# Editing an antibody Fv against an archaeal DUF3194 protein

The target was the DUF3194 domain-containing protein from Candidatus Verstraetearchaeota archaeon.

Target sequence: MSLGQETVRQICEEAEKAARKFIFSKVKKRYIRNLIVEVLAEQSEEQGLQFTVSIELDVHPIFRGEIKKLVDEATNVALKVIDNNMKVLKHEEKASQRT

Starting Fv, with heavy (HC) and light (LC) chains each numbered sequentially: VH: QVQLVQSGAEVKKPGSSVKVSCKASGGKSSSLAIGWVRQAPGQGLEWVGSVNSIFDTTNYARKFQGRVTITADKSSNIAYMELTSLRFEDTAVYYCARFIFRILVSGSSHFYYYLAVWGQGTTVTVSS VL: QSALTQPPSASGSPGQSVTISCTGTYNDIGYGDAVSWYQQHAGKVPKLMIFEVSKRPSGVPDRFSGSKSGNTASLTVSGLQAEDEADYYCSSSISDNGVGVFGGGTKLTVL

Computed backbone of the complex, before any changes:
């Protein structure tokens, strides 16, 4: 199986949803003034296909948790989803080349 | 920085075929992605098609579907565009360019394609 | 696929600003940020000036800027210089098939 554009889109979508879900599990939605989760896949000259996760989170002052740590954790959740899907995709690619 | 060098000018008869090559240098060989654009004399730019070796995908503009074949040889870092059943209106400069792919997901998905680095062009003249 | 409409020509004097429009459909321009702009001097190969509506590649002067409003994208060249005289093409590639469309081109003349 080849790595298609639709497969990459699905990986990005899954990662975006996972980060968003993680944030909602830690912060009630009513305290969230703004949440932007972006997952970018791009073709890089040096590294081939590369993924970037960007999260902006703005909460009401009533929320007393550490926003920066929460954003970092959510970013890692998204990156882990990407890593897991890319490992599976590489394994399937190698298997198809053996036949 | 990636550089693209195309094969030389071609003079062809109607009904024949032409195959233009595009060699990429200075980039990773496993990520060859090339878009093909042509420009008839005195006219604007027109998409022909693309190949992306990362996704093993090839796409053709509707106007050329059935007459164009675009391929990539990952080992030599060369892409090819072959146009068959040539007509007088196929007379044009054919450019290859580094096809850049980006997907952004933030609630919804957005696909971005653009042509970053261009080859020097290959003039194809169709005359009887 | 839909065509993108550009004025056939535009002009300005050195030091002035000129804006070139590129009008398409909601699916081509309004929905996403898939607009790019290419410069082509006479007899030369095209060069990418703007991608994703407003982003400049490295080496493109900041007097070139891009924007959009509704279904119209715009390229603005400020501080117009003689070397800006060229043809300018917009392009949009929103579909997932990896093939876009070009506008008809605009000849920019520096007076």
């Amino acid at each position: 199986m080849s790595l298609g554009q639709e497969t990459v889109r699905q990986i990005c979508e899954e990662a975006e949803k996972a980060a968003r879900k993680f944030i909602f599990s830690k912060v009630k939605k009513r305290y969230i003034r703004n949440l932007i989760v972006e997952v970018l896949a791009e073709q890089s000259e040096e590294q081939g296909l590369q993924f970037t996760v960007s999260i902006e989170l703005d909460v009401h002052p009533i929320f007393r948790g550490e926003i920066k740590k929460l954003v970092d954790e959510a970013t890692n959740v998204a990156l882990k989803v990407i890593d897991n899907n890319m490992k599976v995709l590489k394994h399937e690619e190698k298997a198809s080349q053996r036949t | 920085q990636v550089q693209l060098v195309q094969s030389g000018a071609e003079v062809k008869k109607p009904g024949s075929s032409v195959k233009v090559s595009c060699k990429a240098s200075g980039g990773k060989s496993s990520s060859l992605a090339i878009g093909w654009v042509r420009q008839a004399p005195g006219q604007g730019l027109e998409w022909v098609g693309s190949v992306n070796s990362i996704f093993d995908t090839t796409n053709y503009a509707r106007k050329f579907q059935g007459r164009v074949t675009i391929t990539a040889d990952k080992s030599s870092n060369i892409a090819y565009m072959e146009l068959t059943s040539l007509r007088f209106e196929d007379t044009a400069v054919y450019y290859c360019a580094r096809f850049i792919f980006r997907i952004l997901v933030s609630g919804s998905s957005h696909f971005y394609y653009y042509l970053a680095v261009w080859g020097q062009g290959t003039t194809v003249t169709v005359s009887s | 696929q839909s065509a993108l409409t550009q004025p056939p020509s535009a002009s300005g004097s050195p030091g002035q600003s000129v804006t070139i429009s590129c009008t398409g459909t909601y699916n081509d321009i309004g929905y996403g940020d898939a607009v790019s702009w290419y410069q082509q001097h006479a007899g030369k190969v095209p060069k990418l000036m703007i991608f994703e509506v407003s982003k400049r590649p490295s080496g493109v002067p900041d007097r070139f800027s891009g924007s959009k409003s509704g279904n119209t994208a715009s390229l603005t060249v400020s501080g117009l210089q003689a070397e800006d005289e060229a043809d300018y093409y917009c392009s949009s590639s929103i579909s997932d098939n990896g093939v876009g469309v070009f506008g008809g081109g605009t000849k920019l003349t520096v007076l």

All structures and binding effects here were computed, not measured, and may be mistaken.

## Round 1

HC L104M/S109E was predicted to be strongly deleterious. In CDR-H3, HC Leu104 had rested against target Glu38 and Leu40, and HC Ser109 against Arg9. The variant could not be placed reliably on the target, so contacts could not explain the loss.

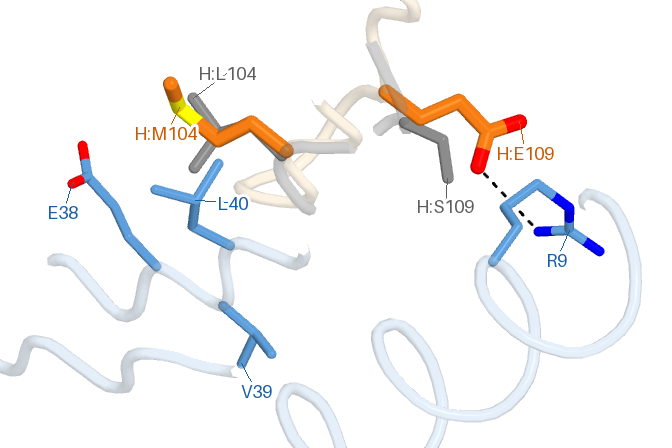
HC L104M/S109E near target Arg9, Glu38 and Leu40, with old side chains gray, new ones orange and target residues blue. These views use one predicted model apiece and draw its polar contacts as dashes; the text counts only contacts that most of the models share.

## Round 2

HC G27K/R102V was expected to hurt binding. HC Val102 still lay against target Leu40 and Glu42 but lacked arginine's salt bridge to Glu42, a likely cost despite a new hydrogen bond there from HC Tyr114. In CDR-H1, HC Lys27 only grazed Glu45.

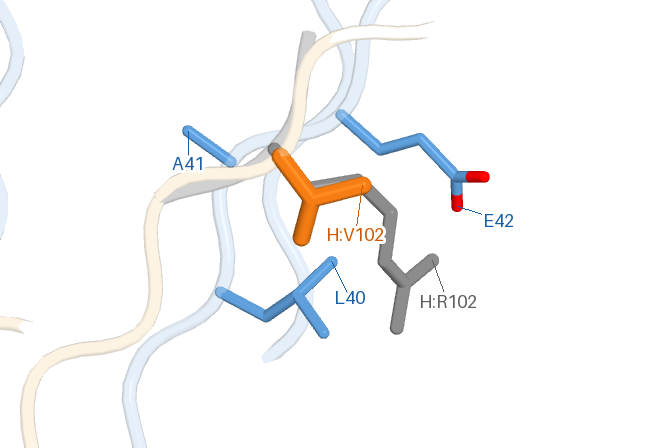
HC R102V beside target Leu40, Ala41 and Glu42.

## Round 3

The pair HC S106N/Y113D was predicted to be deleterious. HC Asn106 lost serine's hydrogen bond to the target Val37 backbone, and HC Asp113 lost tyrosine's to Gln5. HC Gly107 also released Glu16, suggesting a less securely seated CDR-H3.

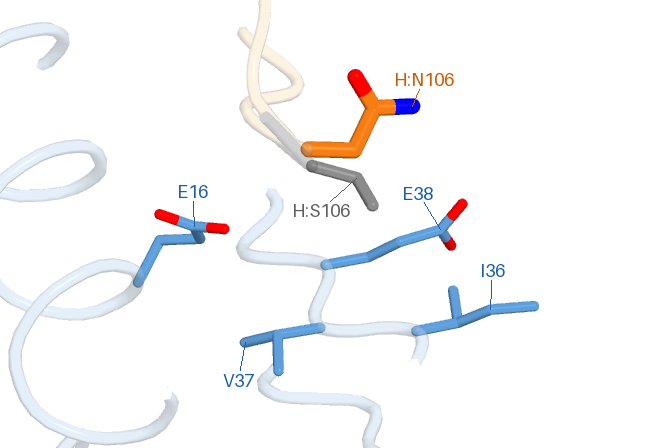
HC S106N with target Glu16, Val37 and Glu38.

## Round 4

HC I100R/F101L was expected to help and became the parent sequence. Where isoleucine had hardly reached target Glu45, HC Arg100 formed a salt bridge. HC Leu101 preserved the packing on Gln5 and backbone pairing with Gln43, while HC Ser109 gained a hydrogen bond to Arg9. Charge pairing plausibly contributed, though neither edit was tested alone.

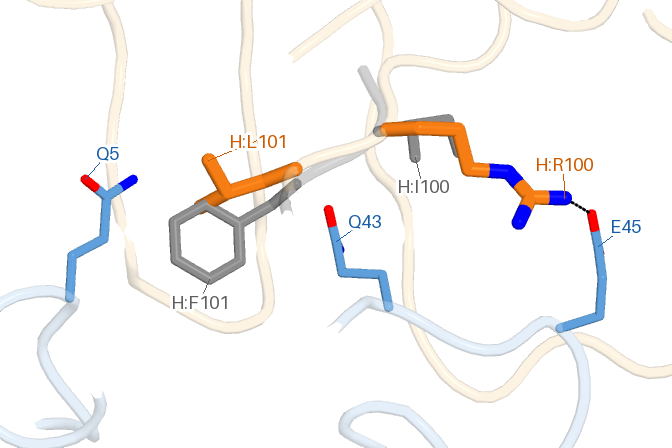
HC I100R/F101L with target Gln5, Gln43 and Glu45.

## Round 5

A large predicted loss of binding followed HC L104E/V105Y. No dependable pose emerged, leaving the cause uncertain. HC Glu104 may have repelled target Glu38, or tyrosine may have been too bulky where HC Val105 had nestled against helix residues Cys12, Glu13 and Glu16.

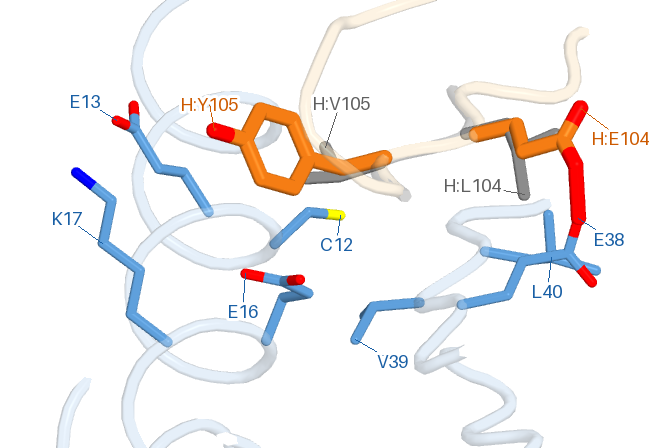
HC L104E/V105Y near target Cys12, Glu13, Glu16, Glu38 and Leu40.

## Round 6

HC R98Y/L104I was predicted to be beneficial and was carried forward. HC Tyr98 traded arginine's salt bridge with target Glu45 for packing on Ser44 and Glu45 and a hydrogen bond to the Ser44 backbone. HC Arg100 and HC Val117 added packing on the same pair. HC Ile104 retained leucine's contacts with Glu38 and Leu40, and its beta-branched shape may have suited a strand-like stretch. Either edit could have supplied the gain.

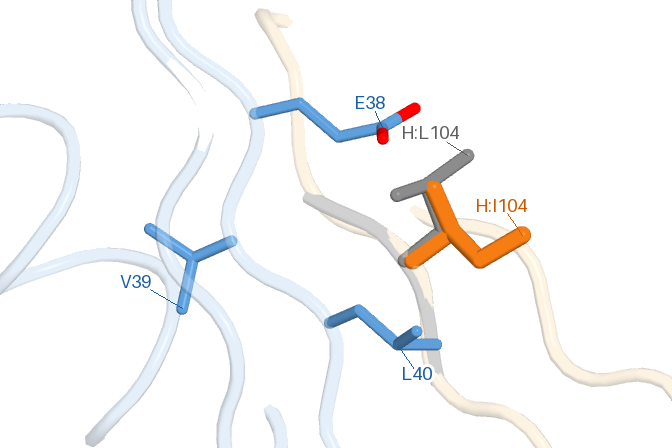
HC L104I beside target Glu38, Val39 and Leu40.

## Round 7

HC N52P/I103V was expected to hurt badly. In CDR-H2, proline removed the hydrogen bond from HC Asn52 to target Gln43. The shorter HC Val103 kept Val8 and its backbone bond to Ala41 but no longer reached Arg9. New contacts elsewhere, including HC Lys74 with Glu93, apparently could not compensate.

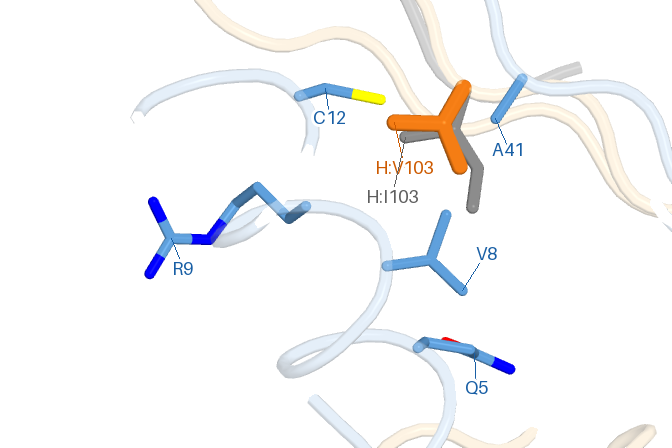
HC I103V with target Val8, Arg9 and Ala41.

## Round 8

On its own, HC G107R was predicted to be neutral, leaving the parent sequence unchanged. Glycine had only brushed target Glu16, whereas arginine approached the like-charged Arg20. HC Ser106 lost its contacts with Val37 and Glu38, and the structure did not explain why this cost so little.

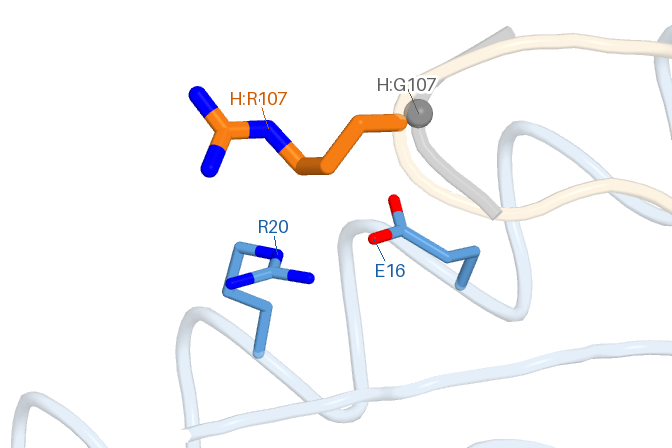
HC G107R near target Glu16 and Arg20.

## Round 9

The prediction for HC I54V/R100Y was deleterious. HC Val54 still touched target Gln43. HC Tyr100 replaced the Glu45 salt bridge with packing and a hydrogen bond, and HC Val117 lost contact with Glu45. An uncharged partner may have served this glutamate less well, although the smaller valine could also have mattered.

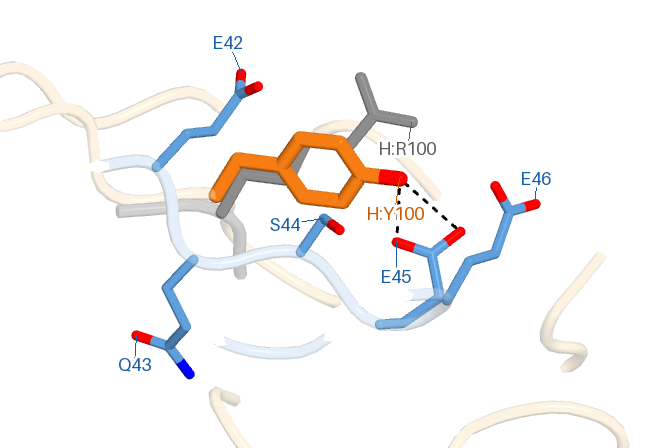
HC R100Y beside target Ser44 and Glu45.

## Round 10

HC F55L/S106P was predicted to be highly deleterious. HC Leu55 kept target Gly4 and Gln5 but lost phenylalanine's reach to Leu3 and Val8. HC Pro106 left Val37 and Glu38 for Glu16, and HC Ser109 lost Arg9. Proline, being rigid and unable to donate a hydrogen bond, may have distorted CDR-H3.

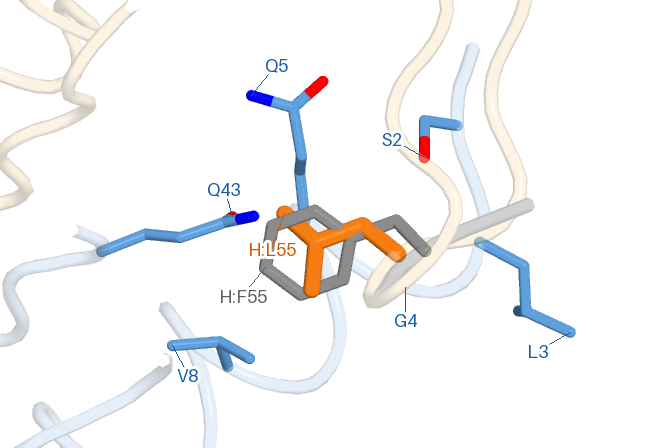
HC F55L with target Leu3, Gly4, Gln5 and Val8.

## Round 11

Together, HC N52T/V117S were expected to hurt. HC Thr52 lost asparagine's hydrogen bond to target Gln43, although HC Tyr98 gained one there. HC Ser117 scarcely met Glu45, against which valine had packed. Both replacements may simply have offered too little reach.

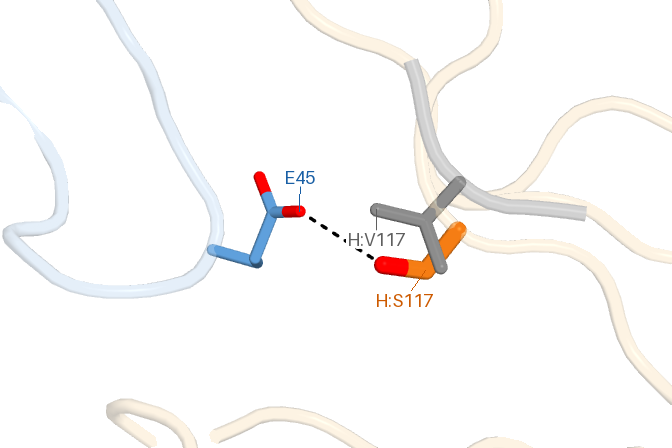
HC V117S beside target Glu45.

## Round 12

The single edit HC I54M was expected to help, and it entered the parent sequence. Isoleucine had contacted only target Gln43, while methionine also reached Gly48 and Leu49. Its longer, flexible hydrophobic side chain probably filled this patch better, outweighing HC Tyr98's lost contacts with Ser44.

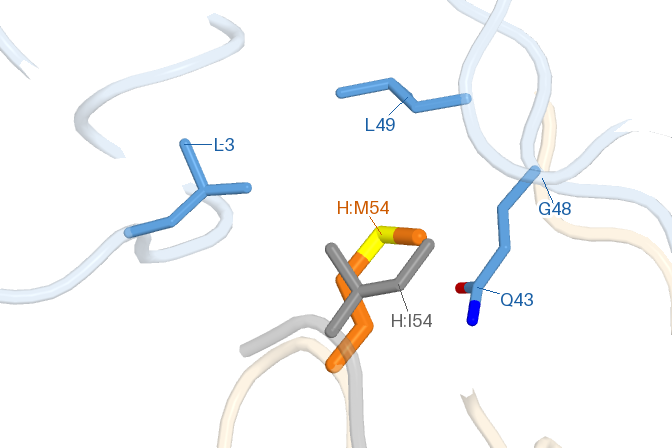
HC I54M with target Gln43, Gly48 and Leu49.

## Round 13

HC N52T/I103N was predicted to be severely deleterious, and its pose was too uncertain to interpret. HC Thr52 had already appeared in a milder loss. The additional damage plausibly came from putting polar asparagine where HC Ile103 had packed against target Val8 and Arg9.

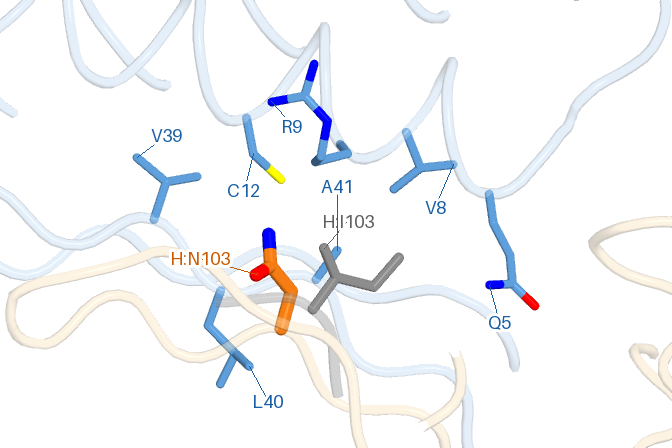
HC I103N laid onto the parent sequence's pose, near target Val8, Arg9 and Ala41.

## Round 14

HC F55S was expected to make little difference and was not kept. Serine retained only target Gly4 from phenylalanine's patch, but HC Met54 gained a backbone bond to Leu3 and HC Ile103 reached Gln5. The ring thus seemed dispensable here, casting suspicion on the proline in round 10, although that parent sequence lacked HC Met54.

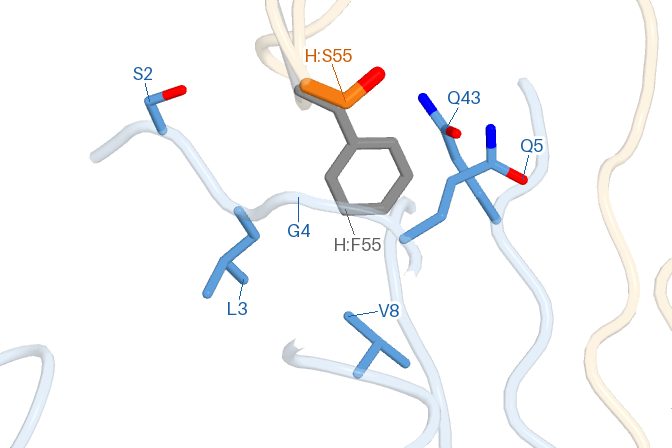
HC F55S with target Leu3, Gly4, Gln5 and Val8.

## Round 15

HC M54V/R100E was expected to hurt substantially. HC Val54 lost target Gly48 and Leu49 and only skimmed Gln43. HC Glu100 kept Ser44 but gave up the salt bridge to Glu45, which it would tend to repel. Lost packing and reversed charge probably both contributed.

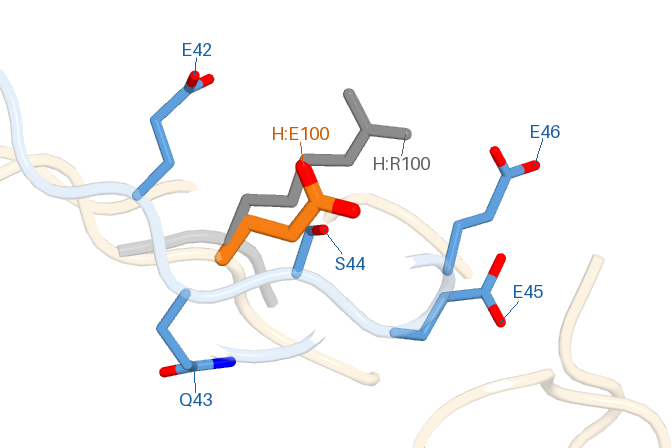
HC R100E near target Glu42, Ser44 and Glu45.

## Round 16

HC F111L was predicted to be neutral and was not adopted. Phenylalanine had lain against target Gln5 and Arg9, whereas leucine made only a glancing contact with Gln5. HC Ser109 also lost its hydrogen bond to Arg9, suggesting that these contacts contributed little.

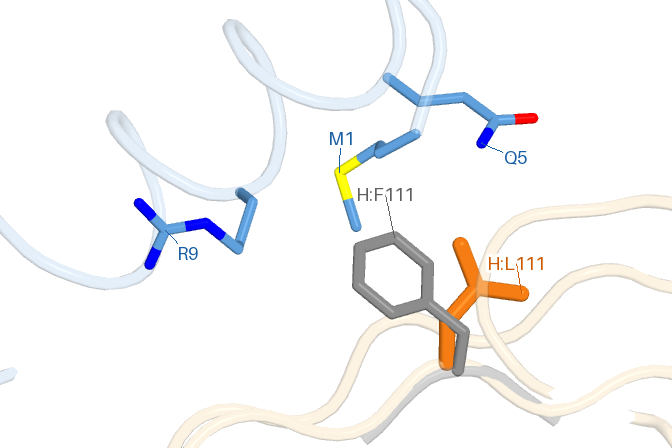
HC F111L beside target Gln5 and Arg9.

## What the predictions favored

The best design carried HC I54M/R98Y/I100R/F101L/L104I and was predicted to bind far better than the start.

Final sequence: VH: QVQLVQSGAEVKKPGSSVKVSCKASGGKSSSLAIGWVRQAPGQGLEWVGSVNSMFDTTNYARKFQGRVTITADKSSNIAYMELTSLRFEDTAVYYCAYFRLRIIVSGSSHFYYYLAVWGQGTTVTVSS VL: QSALTQPPSASGSPGQSVTISCTGTYNDIGYGDAVSWYQQHAGKVPKLMIFEVSKRPSGVPDRFSGSKSGNTASLTVSGLQAEDEADYYCSSSISDNGVGVFGGGTKLTVL

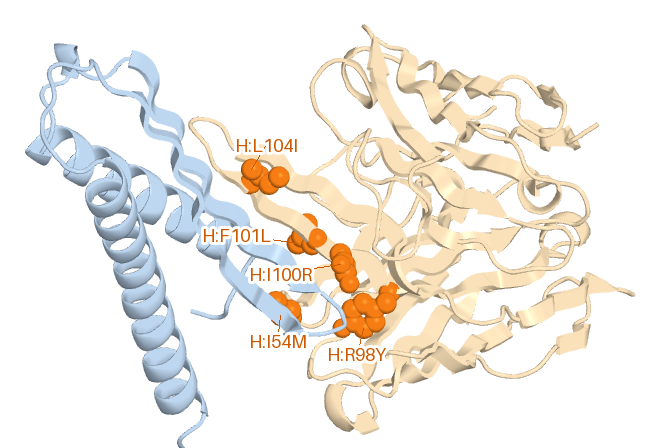
The whole final complex, with the target pale blue, the binder pale orange and side chains differing from the start as orange spheres.

CDR-H3 carried the modelled interface. HC Leu101, Ile103 and Val105 paired through their backbones with target Gln43, Ala41 and Val39, while their side chains met the neighboring helix. The light chain added only a hydrogen bond from LC Asp96 to Gln5.

The predictions favored branched hydrophobic residues at HC 103 to 105, arginines at HC 100 and 102 facing target Glu45 and Glu42, and HC Tyr98 and Val117 packing around Glu45. They also favored HC Asn52 at Gln43, a small polar serine at HC 106, and methionine at HC 54 reaching Gly48 and Leu49. HC 55, 107 and 111 tolerated the single edits tried without gaining from them.

Changes to avoid included acidic residues facing the glutamate-rich strand and loop, proline at HC 52 or 106, a smaller or polar residue at HC 103, and a bulky one at HC 105. These warnings came from paired edits, so the blame for any one residue remained an inference.